The target is a nuclear transport factor 2 family protein from a Gemmatimonadota bacterium.

Target sequence: MKRPMDCTEPAAVFRRLYELISGPAEQERDWAAVRDLFDPDALLHSELTLPDGSHQSGTWSVDEFCEAAAEEYRQSGFWEREVACRAECFGDIAQVWSTYESRVGSPASAPAGRGVNAVHLLRREGSWRIVSVIFQLERGTDGIPSAYLPGQGAG

Starting nanobody, numbered sequentially rather than by an antibody scheme: QVQLVESGGGLVQAGGSLRLSCAASERHGFFLIEGWFRQAPGKEREFVAAINLLEDSTDYADSVKGRFTISRDNNKNTISLQMNSLKPEDTAVYYCAAGRFGYVARPLEGYAHWGQGTQVTVSS

Here is the predicted structure of the unmutated complex.
Amino acid sequence: MKRPMDCTEPAAVFRRLYELISGPAEQERDWAAVRDLFDPDALLHSELTLPDGSHQSGTWSVDEFCEAAAEEYRQSGFWEREVACRAECFGDIAQVWSTYESRVGSPASAPAGRGVNAVHLLRREGSWRIVSVIFQLERGTDGIPSAYLPGQGAG
Amino acid sequence: QVQLVESGGGLVQAGGSLRLSCAASERHGFFLIEGWFRQAPGKEREFVAAINLLEDSTDYADSVKGRFTISRDNNKNTISLQMNSLKPEDTAVYYCAAGRFGYVARPLEGYAHWGQGTQVTVSS
């Protein structure tokens, strides 16, 4: 009866992150609620090679992510939303490929950028928690494939 | 915490040159746009120049185009502003700034981190 590909619940957990971090600079986000989406030992990671061949990478704990984001969001309003989602799950494991757009200053602004979050989640004691996020911003030379944009097999 | 520190400001005669530098004390998060803004007394802070690290491209305010050059030292994480043919109208406090959104170069909202500023004074 239950299909392996019905991943609405774990996908919704990650989508909630975008909602929690979005808002004007005057609005302190509910960082406790943000932390509650994650396993305590979760890590966020990004790796980006710039056009000149130089390299930016980072690995953050959930606390480090929240602290850095809080500092940044106090400077400017920040809004981020999911524009496409692909999810797969089996039993108590799930993976989500979430395409996002970011805006700064105003939610009516043109998009400031977009990228992809590659997310793993686990279900423990009836709750889905984010275990890892690997993410990358879209570059002008590496467009997001159409399979990860709206209207292309998004699940 | 990221701290940006400007240096190289000072007093110079019209027609002269200065080179400003901006160093980050530590890397925390990714900077994909780095830029310079300035603020003259009684005026709003205005865009001067930016480098989009994601596209390896530069942008300049019309008032400085051809006279100012922004550059980045990839090994030291420093951004510089070479200012030539300086005019009294260039007198201002110059601020370096950094942000994560390479395509949001001109408005202040694209930049989450700011230096304390360095004074540039161009005498007649």

All structures and binding changes here are computational predictions, not experimental observations.

## Round 1

Binder L53 rests on target L50, L54 on target L48 and R139, and Y103 grazes target A112. What follows from L to Y at position 53, L to G at position 54 and Y to K at position 103?

Predicted affinity decreases, so the starting design remains the template, the best design so far. Y53 still meets target L50 and K103 forms a backbone hydrogen bond with target A112, but G54 hardly reaches the target. Lost leucine packing may contribute, though no replacement is isolated.

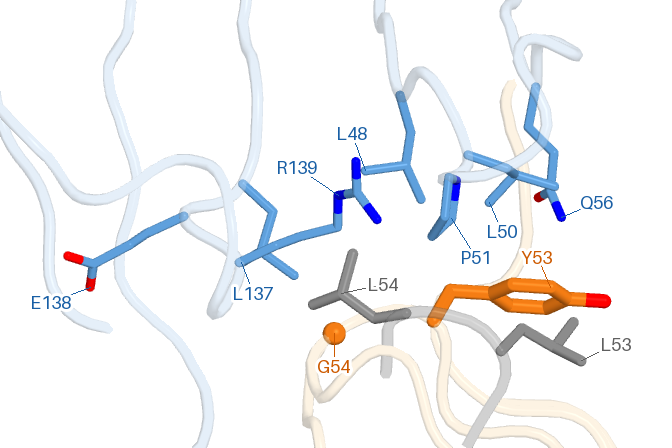
Replacements at binder positions 53 and 54 (old gray, new orange) beside target L48, L50 and R139 (blue). These views use one predicted model apiece and draw its polar contacts as dashes; some don't hold up in repeat predictions, and the text doesn't count them.

## Round 2

Y111, in the binder's CDR3 loop, only brushes target S76. Does Y to S at position 111 matter?

The variant is predicted to bind far worse and cannot be placed reliably. So faint a contact does not explain this; tyrosine may support the loop's shape.

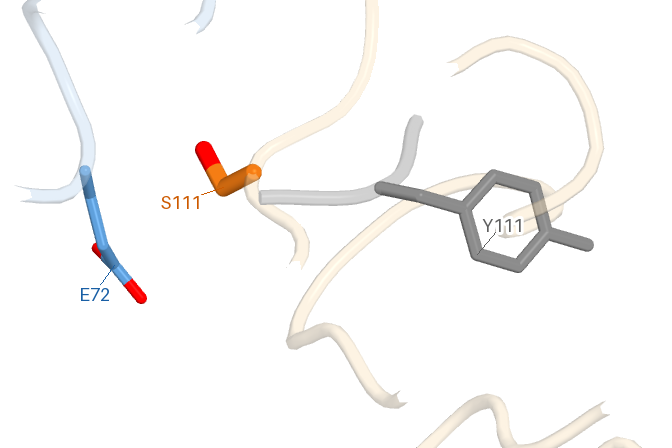
Y to S at position 111, with target E72.

## Round 3

In CDR2, binder L53 lies against target L50. What does L to D at position 53 do?

It is expected to reduce affinity. No dependable binding arrangement emerges, but a charged carboxylate is plausibly a poor partner for leucine.

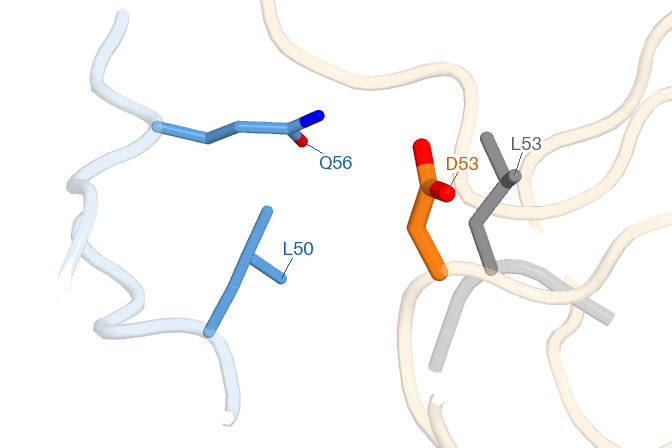
L to D at position 53, with target L50 and Q56.

## Round 4

Binder Y103, in CDR3, skims target A112, R139 and G140. How does Y to G at position 103 fare?

Predicted affinity decreases sharply, and the binder's placement is uncertain. The light original contacts offer no clear explanation.

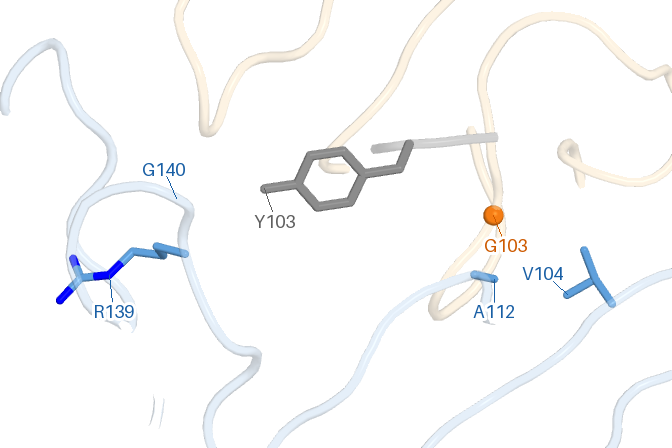
Y to G at position 103, overlaid on the template's pose, with target V104, A112 and R139.

## Round 5

In CDR1, binder G29 just reaches target W60. What happens with G to Y at position 29?

This design is predicted to bind better and becomes the template. Y29 only grazes target A68 and E72, so contacts explain little; replacing flexible glycine may steady the loop.

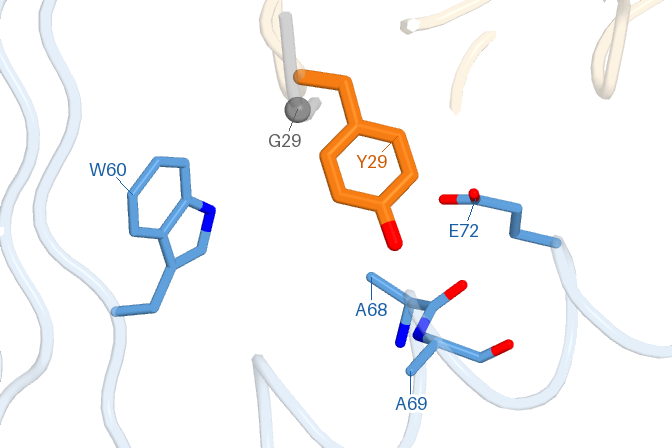
G to Y at position 29, with target W60, A68 and E72.

## Round 6

Binder R100, in CDR3, forms a salt bridge with target E72. What comes of R to M at position 100?

Predicted affinity decreases. M100 lies against target E72 and makes a backbone hydrogen bond to it, which probably fails to repay the lost charge pairing. Binder L32 and F101 also lose some packing.

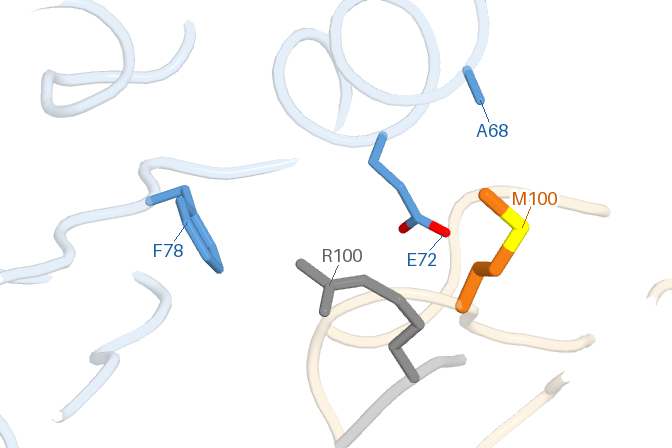
R to M at position 100, with target A68, E72 and F78.

## Round 7

With Y29 in the template, binder Y103 brushes target A112, E138 and G140. What does Y to G at position 103 do here?

Predicted affinity is about unchanged, and the template stays. G103 still grazes target A112. The contrast with round 4 suggests that this replacement's cost depends on the surrounding design.

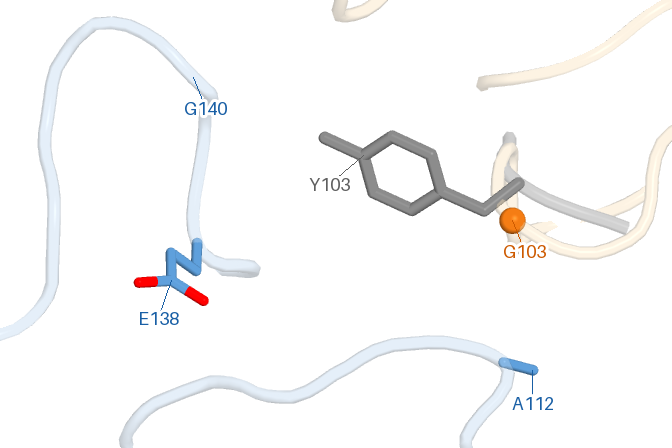
Y to G at position 103, with target A112, E138 and G140.

## Round 8

Binder R27 has no lasting target contact, L54 meets target R139, and E55 hydrogen-bonds to the backbone of target G140. What about R to S at position 27, L to Y at position 54 and E to Y at position 55?

Together they are expected to reduce affinity greatly. No reliable complex results; adjacent tyrosines might crowd CDR2, but the cause is unresolved.

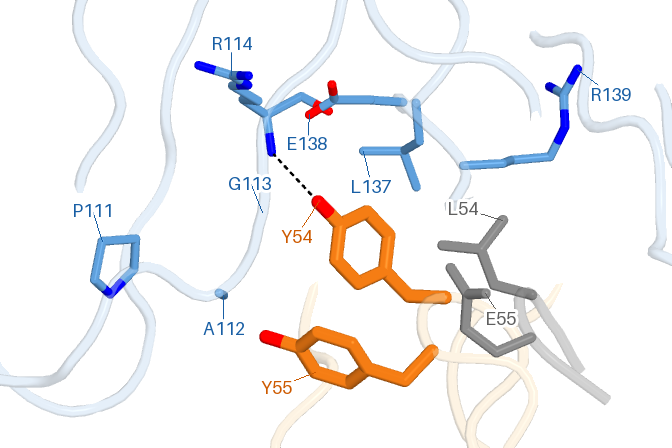
Tyrosine replacements at positions 54 and 55, with target L137, E138 and R139.

## Round 9

Binder F30, in CDR1, sits against target S46, Q56, S57 and W60. How does F to I at position 30 compare?

The variant is predicted to bind worse. I30 keeps target S46 and Q56 and gains L48, but leaves S57 and W60. The smaller side chain may cover this surface less well in this template.

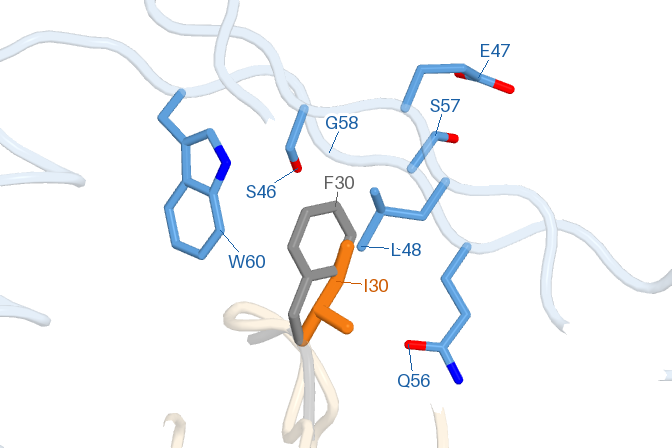
F to I at position 30, with target S46, L48 and W60.

## Round 10

Binder F30 has those same partners, L53 touches target L50, and F101 meets target F78, S102, V104 and A112. What results from F to I at position 30, L to V at position 53 and F to L at position 101?

Predicted affinity holds roughly steady, leaving the template in place. The binder shifts: I30 meets target L48, L50 and Q56, V53 makes only glancing contact, and L101 meets target E72, Y73, F78 and V104. The new arrangement may offset isoleucine's earlier cost.

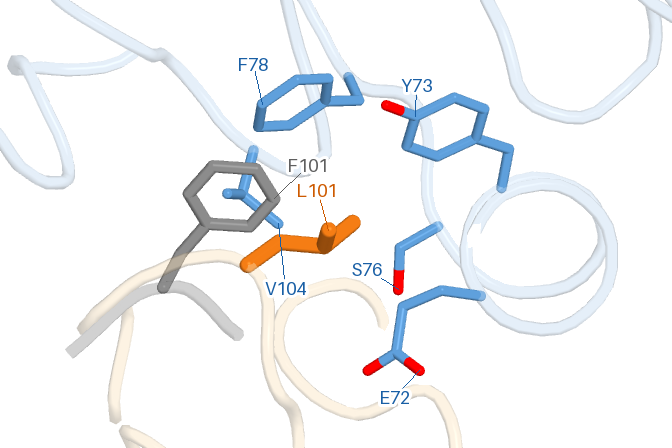
F to L at position 101, old binder overlaid on the new pose, with target Y73 and F78.

## Round 11

Binder L53 touches target L50, F101 the patch around target F78, and binder A112 target E72. What follows L to V at position 53, F to H at position 101 and A to S at position 112?

Predicted affinity decreases. V53 and S112 keep their partners and H101 hydrogen-bonds to target E72, while binder F31 loses its backbone bond to target Q56. Polar histidine may suit target F78 and V104 poorly, though its effect is not isolated.

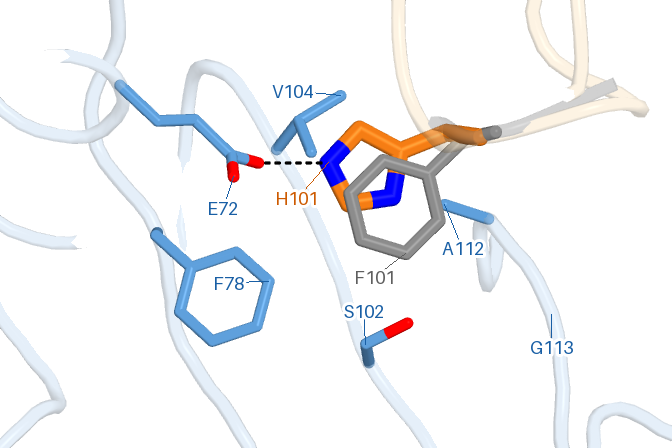
F to H at position 101, with target E72, F78 and V104.

## Round 12

Binder G99 lacks a steady partner, R100 pairs with target E72, and F101 covers the target's F78 patch. What about G to S at position 99, R to M at position 100 and F to L at position 101?

The combination is expected to enhance affinity and becomes the template. In a shifted pose, S99 hydrogen-bonds to target E72, M100 spans target W60, A68 and E72, and L101 meets target E72, Y73 and F78. Since M100 alone was unfavorable, the replacements probably cooperate, perhaps with serine satisfying the glutamate.

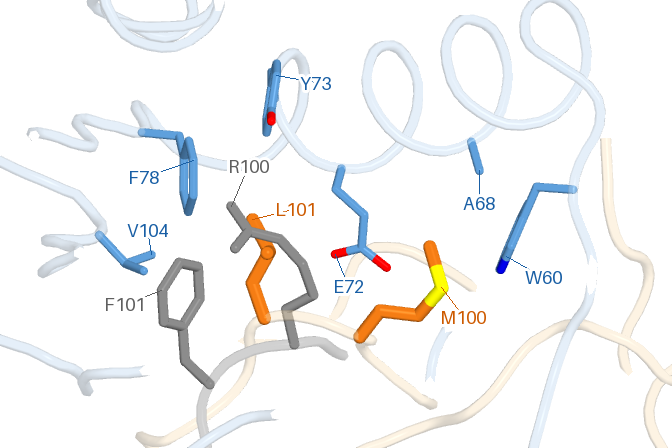
Replacements at positions 100 and 101, old binder overlaid on the new pose, with target W60, E72 and F78.

## Round 13

Binder G102, in CDR3, makes no consistent target contact. What does G to N at position 102 bring?

Predicted affinity increases greatly, and this becomes the template. N102 hydrogen-bonds to the backbone of target A112, while binder L54 and E109 gain backbone bonds to target R139 and Q75, respectively. The amide likely anchors the loop.

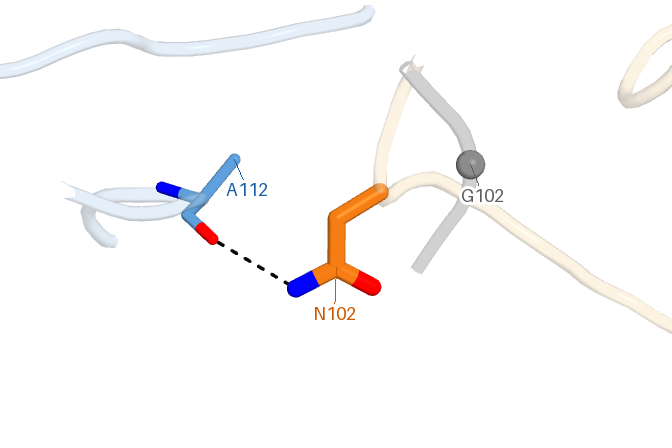
G to N at position 102, with target A112.

## Round 14

Binder F30 contacts target S46, W60 and F135, L32 contacts target L48 and L137, and Y111 grazes target Q75. How do F to E at position 30, L to I at position 32 and Y to S at position 111 fare?

The design is predicted to bind far worse. E30 hydrogen-bonds to target S46 and the backbone of S57 and G58, while I32 and S111 keep their neighbors. Lost aromatic packing may matter, as may S111, which was costly alone in round 2.

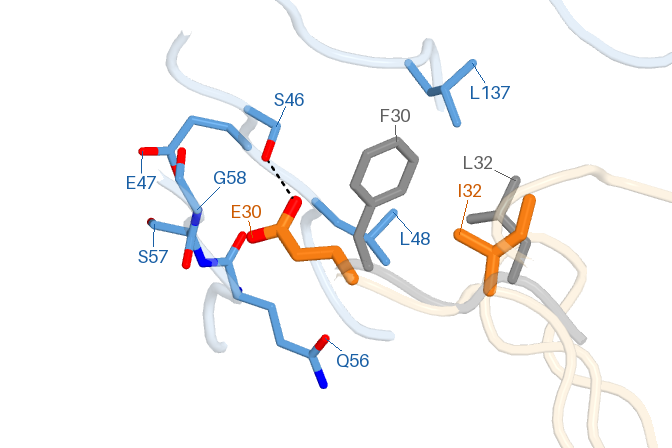
Replacements at positions 30 and 32, with target S46, L48, S57 and L137.

## Round 15

Binder Y29 rests on target W60 and A68 and hydrogen-bonds to Q56 and E71. Binder L32 meets target L48 and L137, and L53 has a backbone bond to target R139. What follows Y to H at position 29, L to Y at position 32 and L to I at position 53?

Predicted affinity decreases steeply. H29 retains only target W60, Y32 keeps its partners, and I53 meets target L48 and L50. Losing the bonds from binder Y29 and those to target R139 is a plausible shared cause.

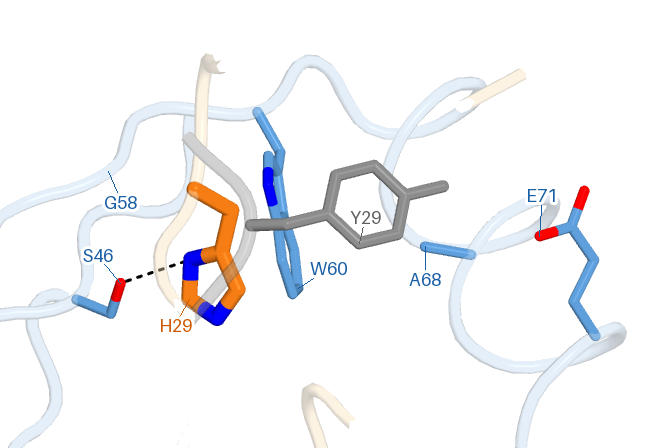
Y to H at position 29, with target W60, A68 and E71.

## Round 16

Binder F30 lies against target S46, W60 and F135. What does F to I at position 30 do in this template?

The variant is predicted to bind about as well, and F30 stays. I30 meets target S46, L48, Q56 and S57, perhaps compensating for the lost aromatic partners better than in round 9.

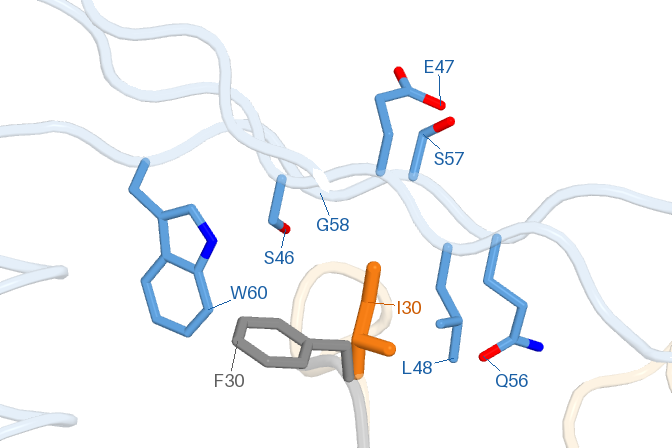
F to I at position 30, with target S46, L48, Q56 and S57.

## Round 17

Binder Y111 lightly touches target Q75. What comes of Y to I at position 111?

It is expected to reduce affinity. I111 still grazes target Q75, but binder L54, Y103 and E109 lose contacts, suggesting that tyrosine supports the interface indirectly.

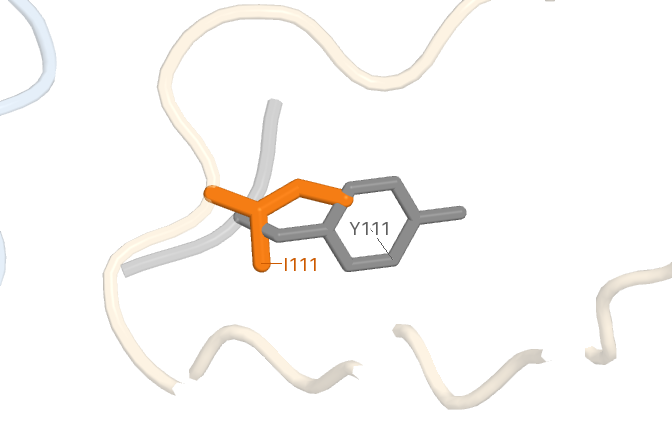
Y to I at position 111, with no target residue close enough to draw.

## What the target wants

The best design comes from round 13 and is predicted to bind far better than the start, with a confidently modelled interface. It carries Y29, S99, M100, L101 and N102: QVQLVESGGGLVQAGGSLRLSCAASERHYFFLIEGWFRQAPGKEREFVAAINLLEDSTDYADSVKGRFTISRDNNKNTISLQMNSLKPEDTAVYYCAASMLNYVARPLEGYAHWGQGTQVTVSS

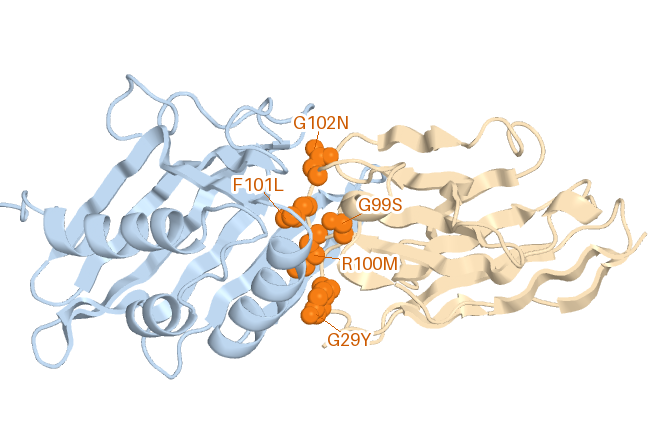
The final complex, target pale blue and binder pale orange, with replaced side chains as orange spheres.

The predictions favor a CDR3 combining a small hydrogen-bond donor at 99 for target E72 with nonpolar side chains at 100 and 101 for target W60, A68, F78 and V104. Asparagine at 102, bonding to the backbone of target A112, gives the clearest single gain. In CDR1 they favor tyrosine at 29 and hydrophobic residues at 30 and 32, facing target W60, F135, L48 and L137.

They also favor keeping binder L53, L54 and Y111, despite that tyrosine's scant contact, and avoiding aspartate at 53. Glutamate at 30, histidine at 29 or 101, and paired tyrosines at 54 and 55 look unfavorable too, though they appear only in combinations.